# Mutating a minibinder against UPF0237 protein HF992_06825

Our target is UPF0237 protein HF992_06825, possibly just one domain of it: MKAIVTVVGKDNTGIVAGVAAKLAGLGFNIDDISQTVLDGYFTMMAVVSGDETVDFTKIRQDLETFGQELNVKINIQSAAIFDAMHNV

We start from this 90-residue minibinder: SSLSEEELEKLVKRLMEVIQKVLDGEASEEALQELKEEILALGFTQEDVKIFKSLAKEELKKNHGYSDKFIIRLNTFIVELEMSVKMKEQ

A model of the two together, with the target as the first chain:
């Protein structure tokens, strides 16, 4: 199973490390990362993989709560939904 | 891709104009999706994305006063574009 994790917020030390540790704790492997910092704002998208039985509703809520602790907005969506939205 | 730096710079300026229109309520997010699809149809490579990112940073330096929402949306578009190009190449 593959998913896309998006992280958005003001750039600060430890965002990538914190998100990566959280994703590993949820049982995800990070397969690829794209990130940019523009004018003090941070955006990251990560391709992650994990078990086919993951509950996206629970994981999305957990990641949203964790994002509040880092002062960033975190979202997760299935890779199939991302592909359909972007025609790739 | 055969895109020149001048062509990439024009696309950056178009993107910034469309983002401002979306934030002003004069266009919808669909306009940004359509622009991304247009860019991908041009055959953007990872090198094109790298130059595109650099030109966007330069354009931001020319002016101040862009809103936080503008910067975030520009950032998000560029990261979405880079991911789409990576996935297409795989």
């Amino acid at each position: 199973m593959k998913a896309i994790v998006t992280v958005v917020g003001k750039d600060n030390t430890g965002i990538v490390a914190g998100v990566a540790a959280k994703l590993a704790g949820l049982g995800f492997n990070i397969d690829d990362i794209s990130q940019t910092v523009l004018d003090g704002y941070f955006t990251m998208m990560a391709v992650v993989s994990g078990d086919e039985t993951v509950d996206f509703t629970k994981i999305r809520q957990d990641l949203e709560t964790f994002g509040q602790e880092l002062n960033v907005k975190i979202n997760i969506q299935s890779a199939a939904i991302f592909d359909a939205m972007h025609n790739v | 891709s055969s895109l020149s730096e001048e062509e990439l710079e024009k696309l950056v300026k178009r993107l910034m104009e469309v983002i401002q229109k979306v934030l002003d309520g004069e266009a919808s997010e669909e306009a940004l999706q359509e622009l991304k699809e247009e860019i991908l149809a041009l055959g953007f490579t990872q090198e094109d994305v790298k130059i595109f990112k650099s030109l966007a940073k330069e354009e931001l330096k020319k002016n101040h006063g862009y809103s936080d929402k503008f910067i975030i949306r520009l950032n998000t578009f560029i990261v979405e574009l880079e991911m789409s190009v990576k996935m297409k190449e795989q």

The binder lays its fourth helix across the target's β-strands, around S34, T36, L38, Y41 and M45. Its third helix also reaches T36 and L38, while its second meets a target helix at M85 and H86.

Every structure and binding effect here is computed, and none is measured. We compare each mutant with the incumbent, the best design so far.

## S84M and M87Y

We begin near the end of the binder's fourth helix. S84 grazes the target's F82, H86 and V88, while M87 rests on F82.

The predicted effect is negative, and the mutant has no reliable placement. Both side chains grow, so crowding near the target's F82 is a possibility.

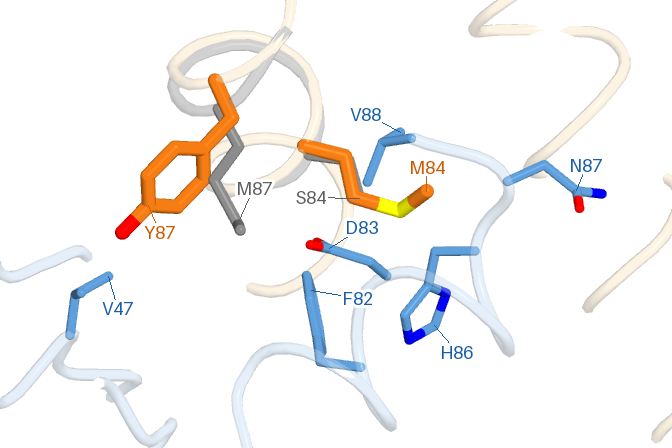
Binder mutations M87Y and S84M, overlaid on the earlier pose near target F82, H86 and V88, with old side chains gray, new ones orange and target residues blue. Only one of the repeated predictions is pictured each time, with dashes for its possible hydrogen bonds; a bond that most other predictions lack is treated as absent in the text.

## L60N and N75P

The binder's L60 just brushes target L38. N75 lies against the target's T36 and L38 and hydrogen-bonds to the backbone of T36 and Y41.

This pair has a negative predicted effect, with no clear pose. Proline lacks a backbone NH and may distort the fourth helix, though L60N could contribute.

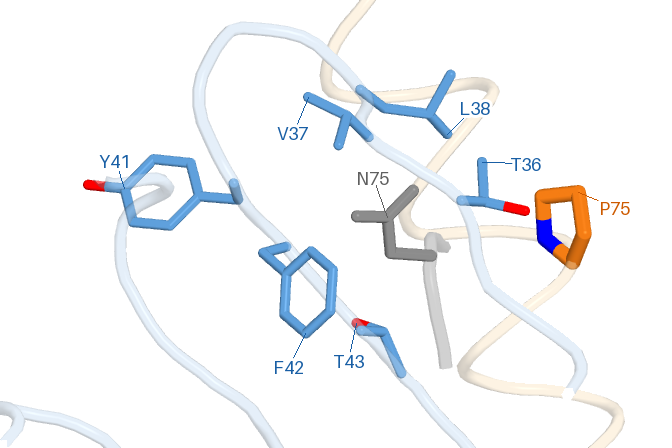
Binder N75P, overlaid on the earlier pose beside target T36, L38 and Y41.

## D68Y and N75Q

Now binder N75 gains a methylene. D68, which touches and hydrogen-bonds to the target's Y41, becomes aromatic.

The prediction is negative, and the docking is uncertain. Either larger side chain might fit poorly against the target.

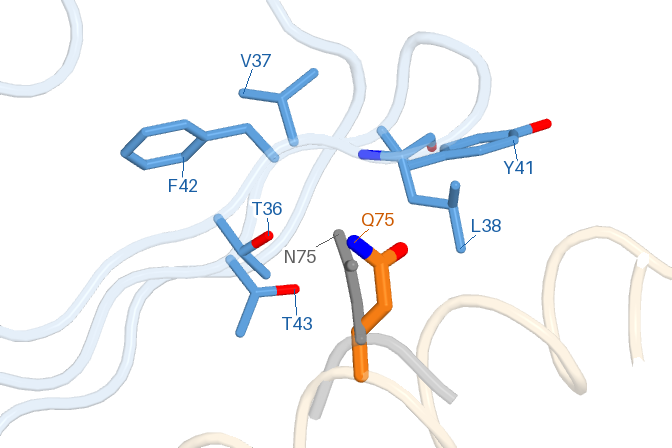
Binder N75Q near target T36, L38 and Y41.

## N75Q and Q90R

Here the same glutamine accompanies a mutation of the binder's last residue, Q90, which only skims target D32.

Again the predicted effect is negative, without a dependable pose. N75Q is common to both mutants, suggesting that there is little room at 75.

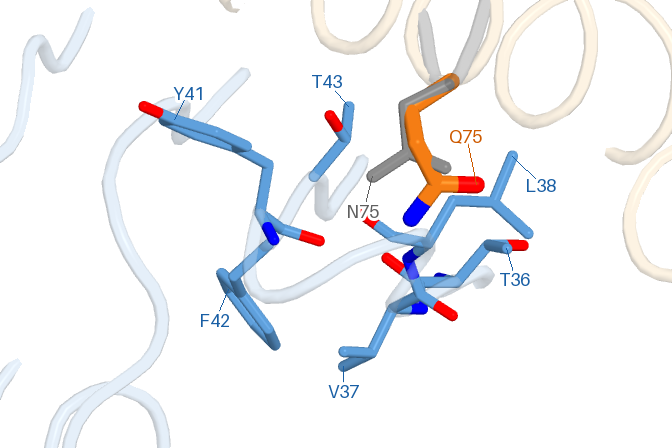
Binder N75Q, overlaid on the earlier pose by target T36, L38 and T43.

## K36M, L40F, K53R and E80G

The binder's K36 hydrogen-bonds to target H86, which L40 grazes. K53 hydrogen-bonds to target T36, and E80 leans on target M45.

Together, these have a negative predicted effect and leave the binding mode unresolved. Glycine at 80 might loosen the helix, but we cannot single it out.

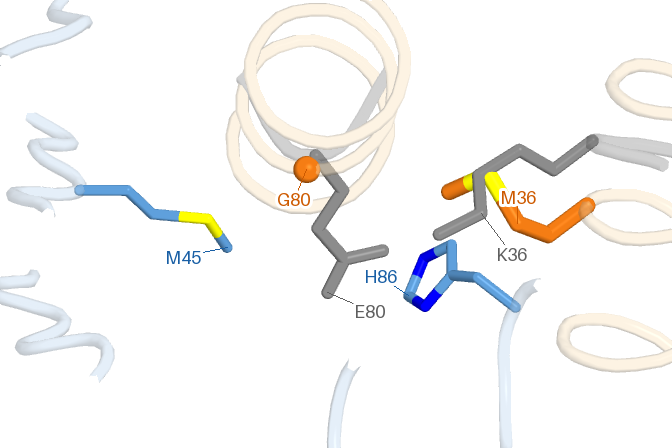
Binder K36M and E80G with target H86 and M45.

## D68W and V79S

Binder D68 is the partner of target Y41. V79 sits centrally, against the target's S34, Q35, T36, T43, M44 and M45.

The predicted effect comes out negative, with no trustworthy pose. Serine probably fills valine's space poorly, and tryptophan may be too bulky at 68.

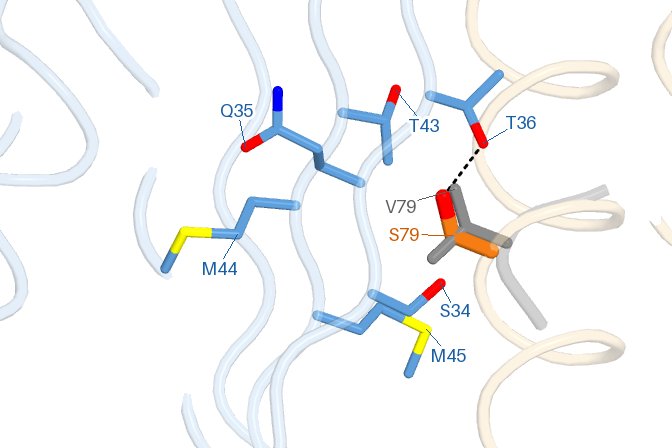
Binder V79S among target S34, T36, T43 and M45.

## L74Y and K86G

The binder's L74 touches target L38. K86 forms a salt bridge with target D32 and hydrogen-bonds to S34 and the backbone of I33.

We get a negative predicted effect and no settled pose. Glycine can make none of lysine's side-chain bonds, which is a plausible cause, although the tyrosine may also matter.

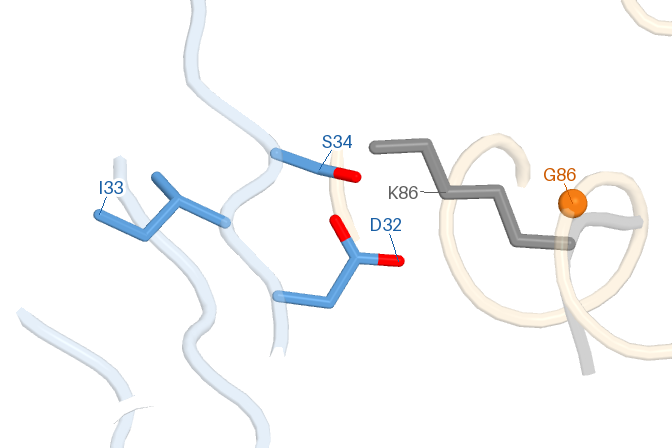
Binder K86G, overlaid on the earlier pose at target D32, I33 and S34.

## D68E and E80A

We return to binder D68, hydrogen-bonded to target Y41, and E80, lying on target M45.

The predicted effect is positive, and this mutant becomes the incumbent. E68 still touches Y41, though without the hydrogen bond, and A80 still touches M45. Alanine favors helices and removes a charge beside a nonpolar methionine. That may help, but the two mutations share the credit.

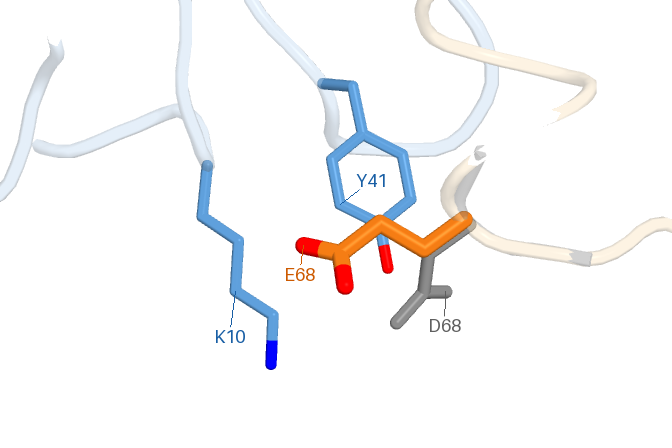
Binder D68E beside target K10 and Y41.

## R73I and E82N

Binder R73 has no lasting contact with the target, while E82 rests against target S34.

Here the predicted effect is negative. I73 makes no stable contact either. N82 gains a hydrogen bond to S34, but binder K86 loses its own to that serine, and binder N75 comes off target T43. The new bond may simply displace an old one.

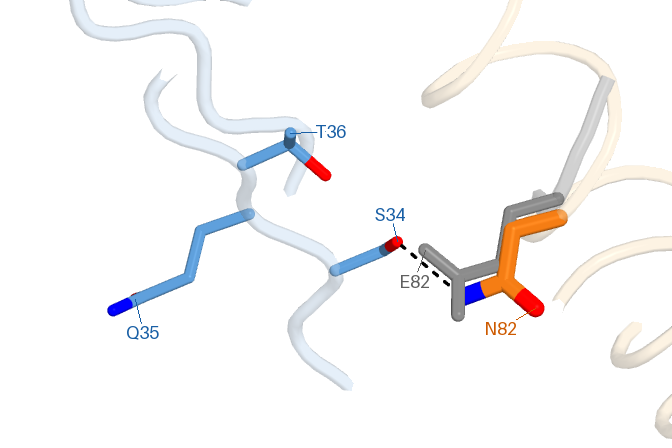
Binder E82N near target S34, Q35 and T36.

## I71V, T76N, S84P and K86E

In the fourth helix, I71 contacts the target's L38, D39 and Y41, and T76 hydrogen-bonds to its T43. S84 brushes target F82, and K86 pairs with target D32.

The predicted effect is strongly negative, and no convincing pose emerges. Glutamate at 86 would repel D32 and proline could bend the helix, so we have several suspects.

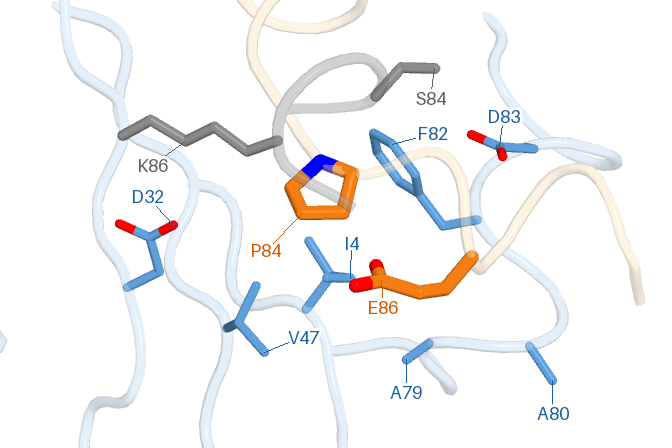
Binder K86E and S84P, overlaid on the earlier pose near target D32 and F82.

## K36M, K53E, M83I and K88L

In the incumbent, neither K36 nor K88 holds a steady target contact. Binder K53 hydrogen-bonds to target T36, and M83 lies on the target's M45, V47 and F82.

This set has a positive predicted effect, and we carry it all forward. The pose shifts. M36 reaches target F82, E53 keeps the bond to T36, and I83 settles on target I33, S34 and M45. L88 has no regular partner.

Elsewhere, binder E29, Q33 and I72 pick up target H86, F82 and V88, respectively. Binder I72 leaves Y41, T76 stops packing against T43, and N75 loses its bond to T36. Better coverage of the target's nonpolar helix face may outweigh those losses. K36M also appeared in a negative mutant, so it guarantees nothing.

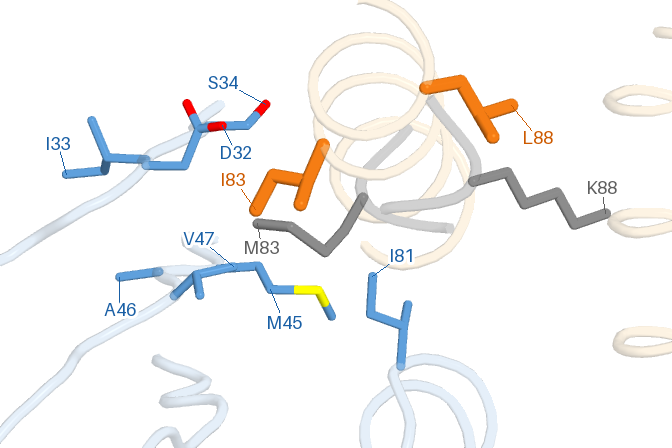
Binder M83I and K88L, with target I33, S34, M45 and V47.

## Q33E, E53D, K57E and F77Y

Binder Q33 now touches target F82, and E53 bonds to target T36. K57 lies along target L38, and F77 grazes target M85.

The prediction is sharply negative, with the binder's position uncertain. The added negative charge may suit nonpolar F82 and L38 poorly, and aspartate may fall short of T36.

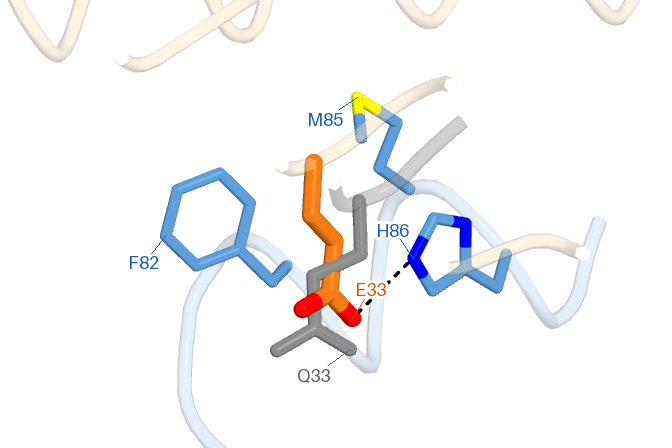
Binder Q33E beside target F82, M85 and H86.

## I72T and R73A

The binder's I72 nestles against target V8 and V88. R73 lightly contacts the target's M85, H86 and V88.

We see a large negative predicted effect and no reliable pose. A smaller, polar threonine probably serves those valines badly, though losing arginine may count too.

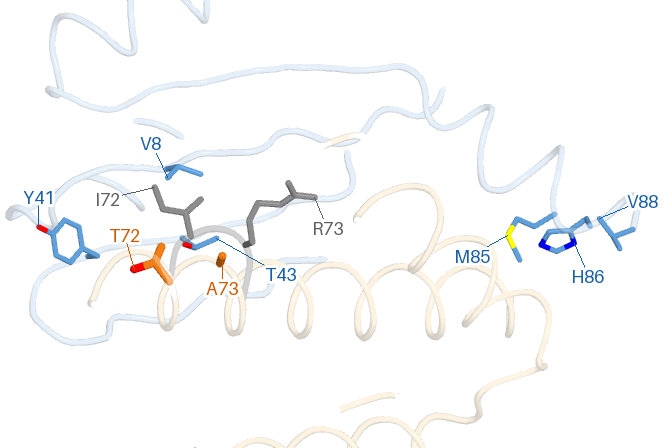
Binder I72T and R73A near target V8, M85, H86 and V88.

## E9Q and N75G

E9, in the binder's first helix, has no stable target contact. N75 presses on the target's T36, L38 and T43 and hydrogen-bonds to the backbone of Y41.

The predicted effect is strongly positive, giving us a new incumbent with both mutations. Q9 still has no steady partner, while the backbone of G75 hydrogen-bonds to target T43.

Glycine usually destabilizes a helix, but here it may let the helix approach the strands more closely. That fits the negative mutants with glutamine or proline at 75. G75 is the likelier cause, although we never see it alone.

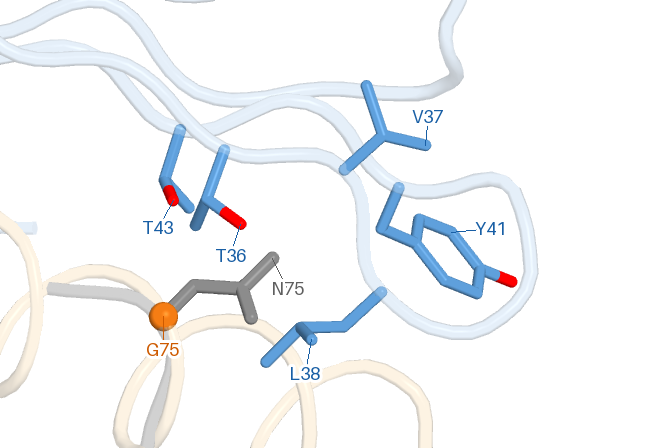
Binder N75G facing target T36, L38, Y41 and T43.

## K57Q and E82Q

Binder K57 rests on target L38, and E82 both touches and hydrogen-bonds to target S34.

The predicted effect is essentially neutral, so the incumbent stays. Q57 keeps L38 and adds a hydrogen bond to the backbone of target V37. Q82 still touches S34 but loses its bond. The changes may cancel, or both may matter little.

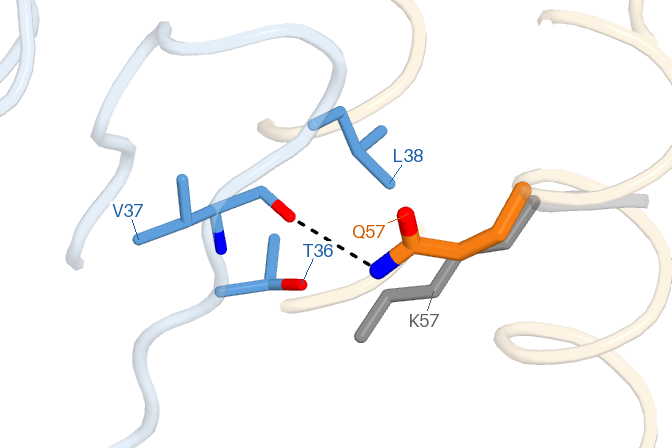
Binder K57Q near target T36, V37 and L38.

## L74Y and V79A

The binder's L74 sits on target L38, and V79 covers the target's S34, Q35, T36 and M45.

For this pair, the predicted effect is heavily negative. Y74 still touches L38. A79 keeps only S34, adding a backbone hydrogen bond to it, and binder I83 picks up target I33. Lost packing at 79 would explain both this and the V79S mutant, but L74Y has also appeared in an earlier negative mutant.

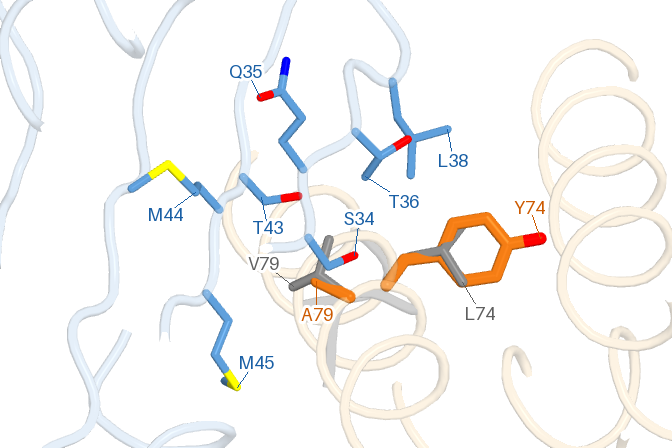
Binder V79A and L74Y against target S34, T36, L38 and M45.

## What this target wants

The best design carries E9Q, K36M, K53E, D68E, N75G, E80A, M83I and K88L: SSLSEEELQKLVKRLMEVIQKVLDGEASEEALQELMEEILALGFTQEDVKIFESLAKEELKKNHGYSEKFIIRLGTFIVALEISVKMLEQ

Its modelled interface is confident, and its predicted binding is far better than that of the starting design.

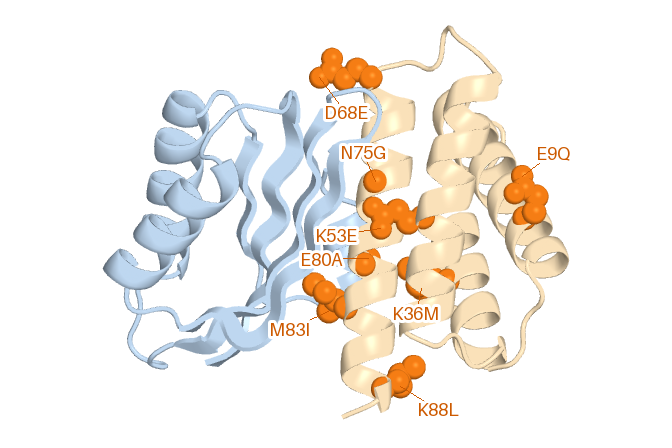
The final complex, with the target pale blue, the binder pale orange and side chains that differ from the start as orange spheres.

The predictions favor a close-fitting fourth helix, with glycine at 75 by the target's T43 and alanine at 80 against its M45 and M85. Around these they favor aliphatic binder residues: I71 and L74 on target L38, I72 on V8 and V88, V79 across S34 to T36, and I83 on M45, V47 and I81. Binder M36 and F77 cover target M85.

At the edges, they favor binder K86 paired with target D32, and glutamates at 53, 68 and 82 meeting target T36, Y41 and S34.

They disfavor mutants with helical prolines, aromatics at 68 or 74, glutamine at 75, smaller residues at 72 or 79, or no lysine at 86. Since every mutant combines mutations, each of these preferences is an inference.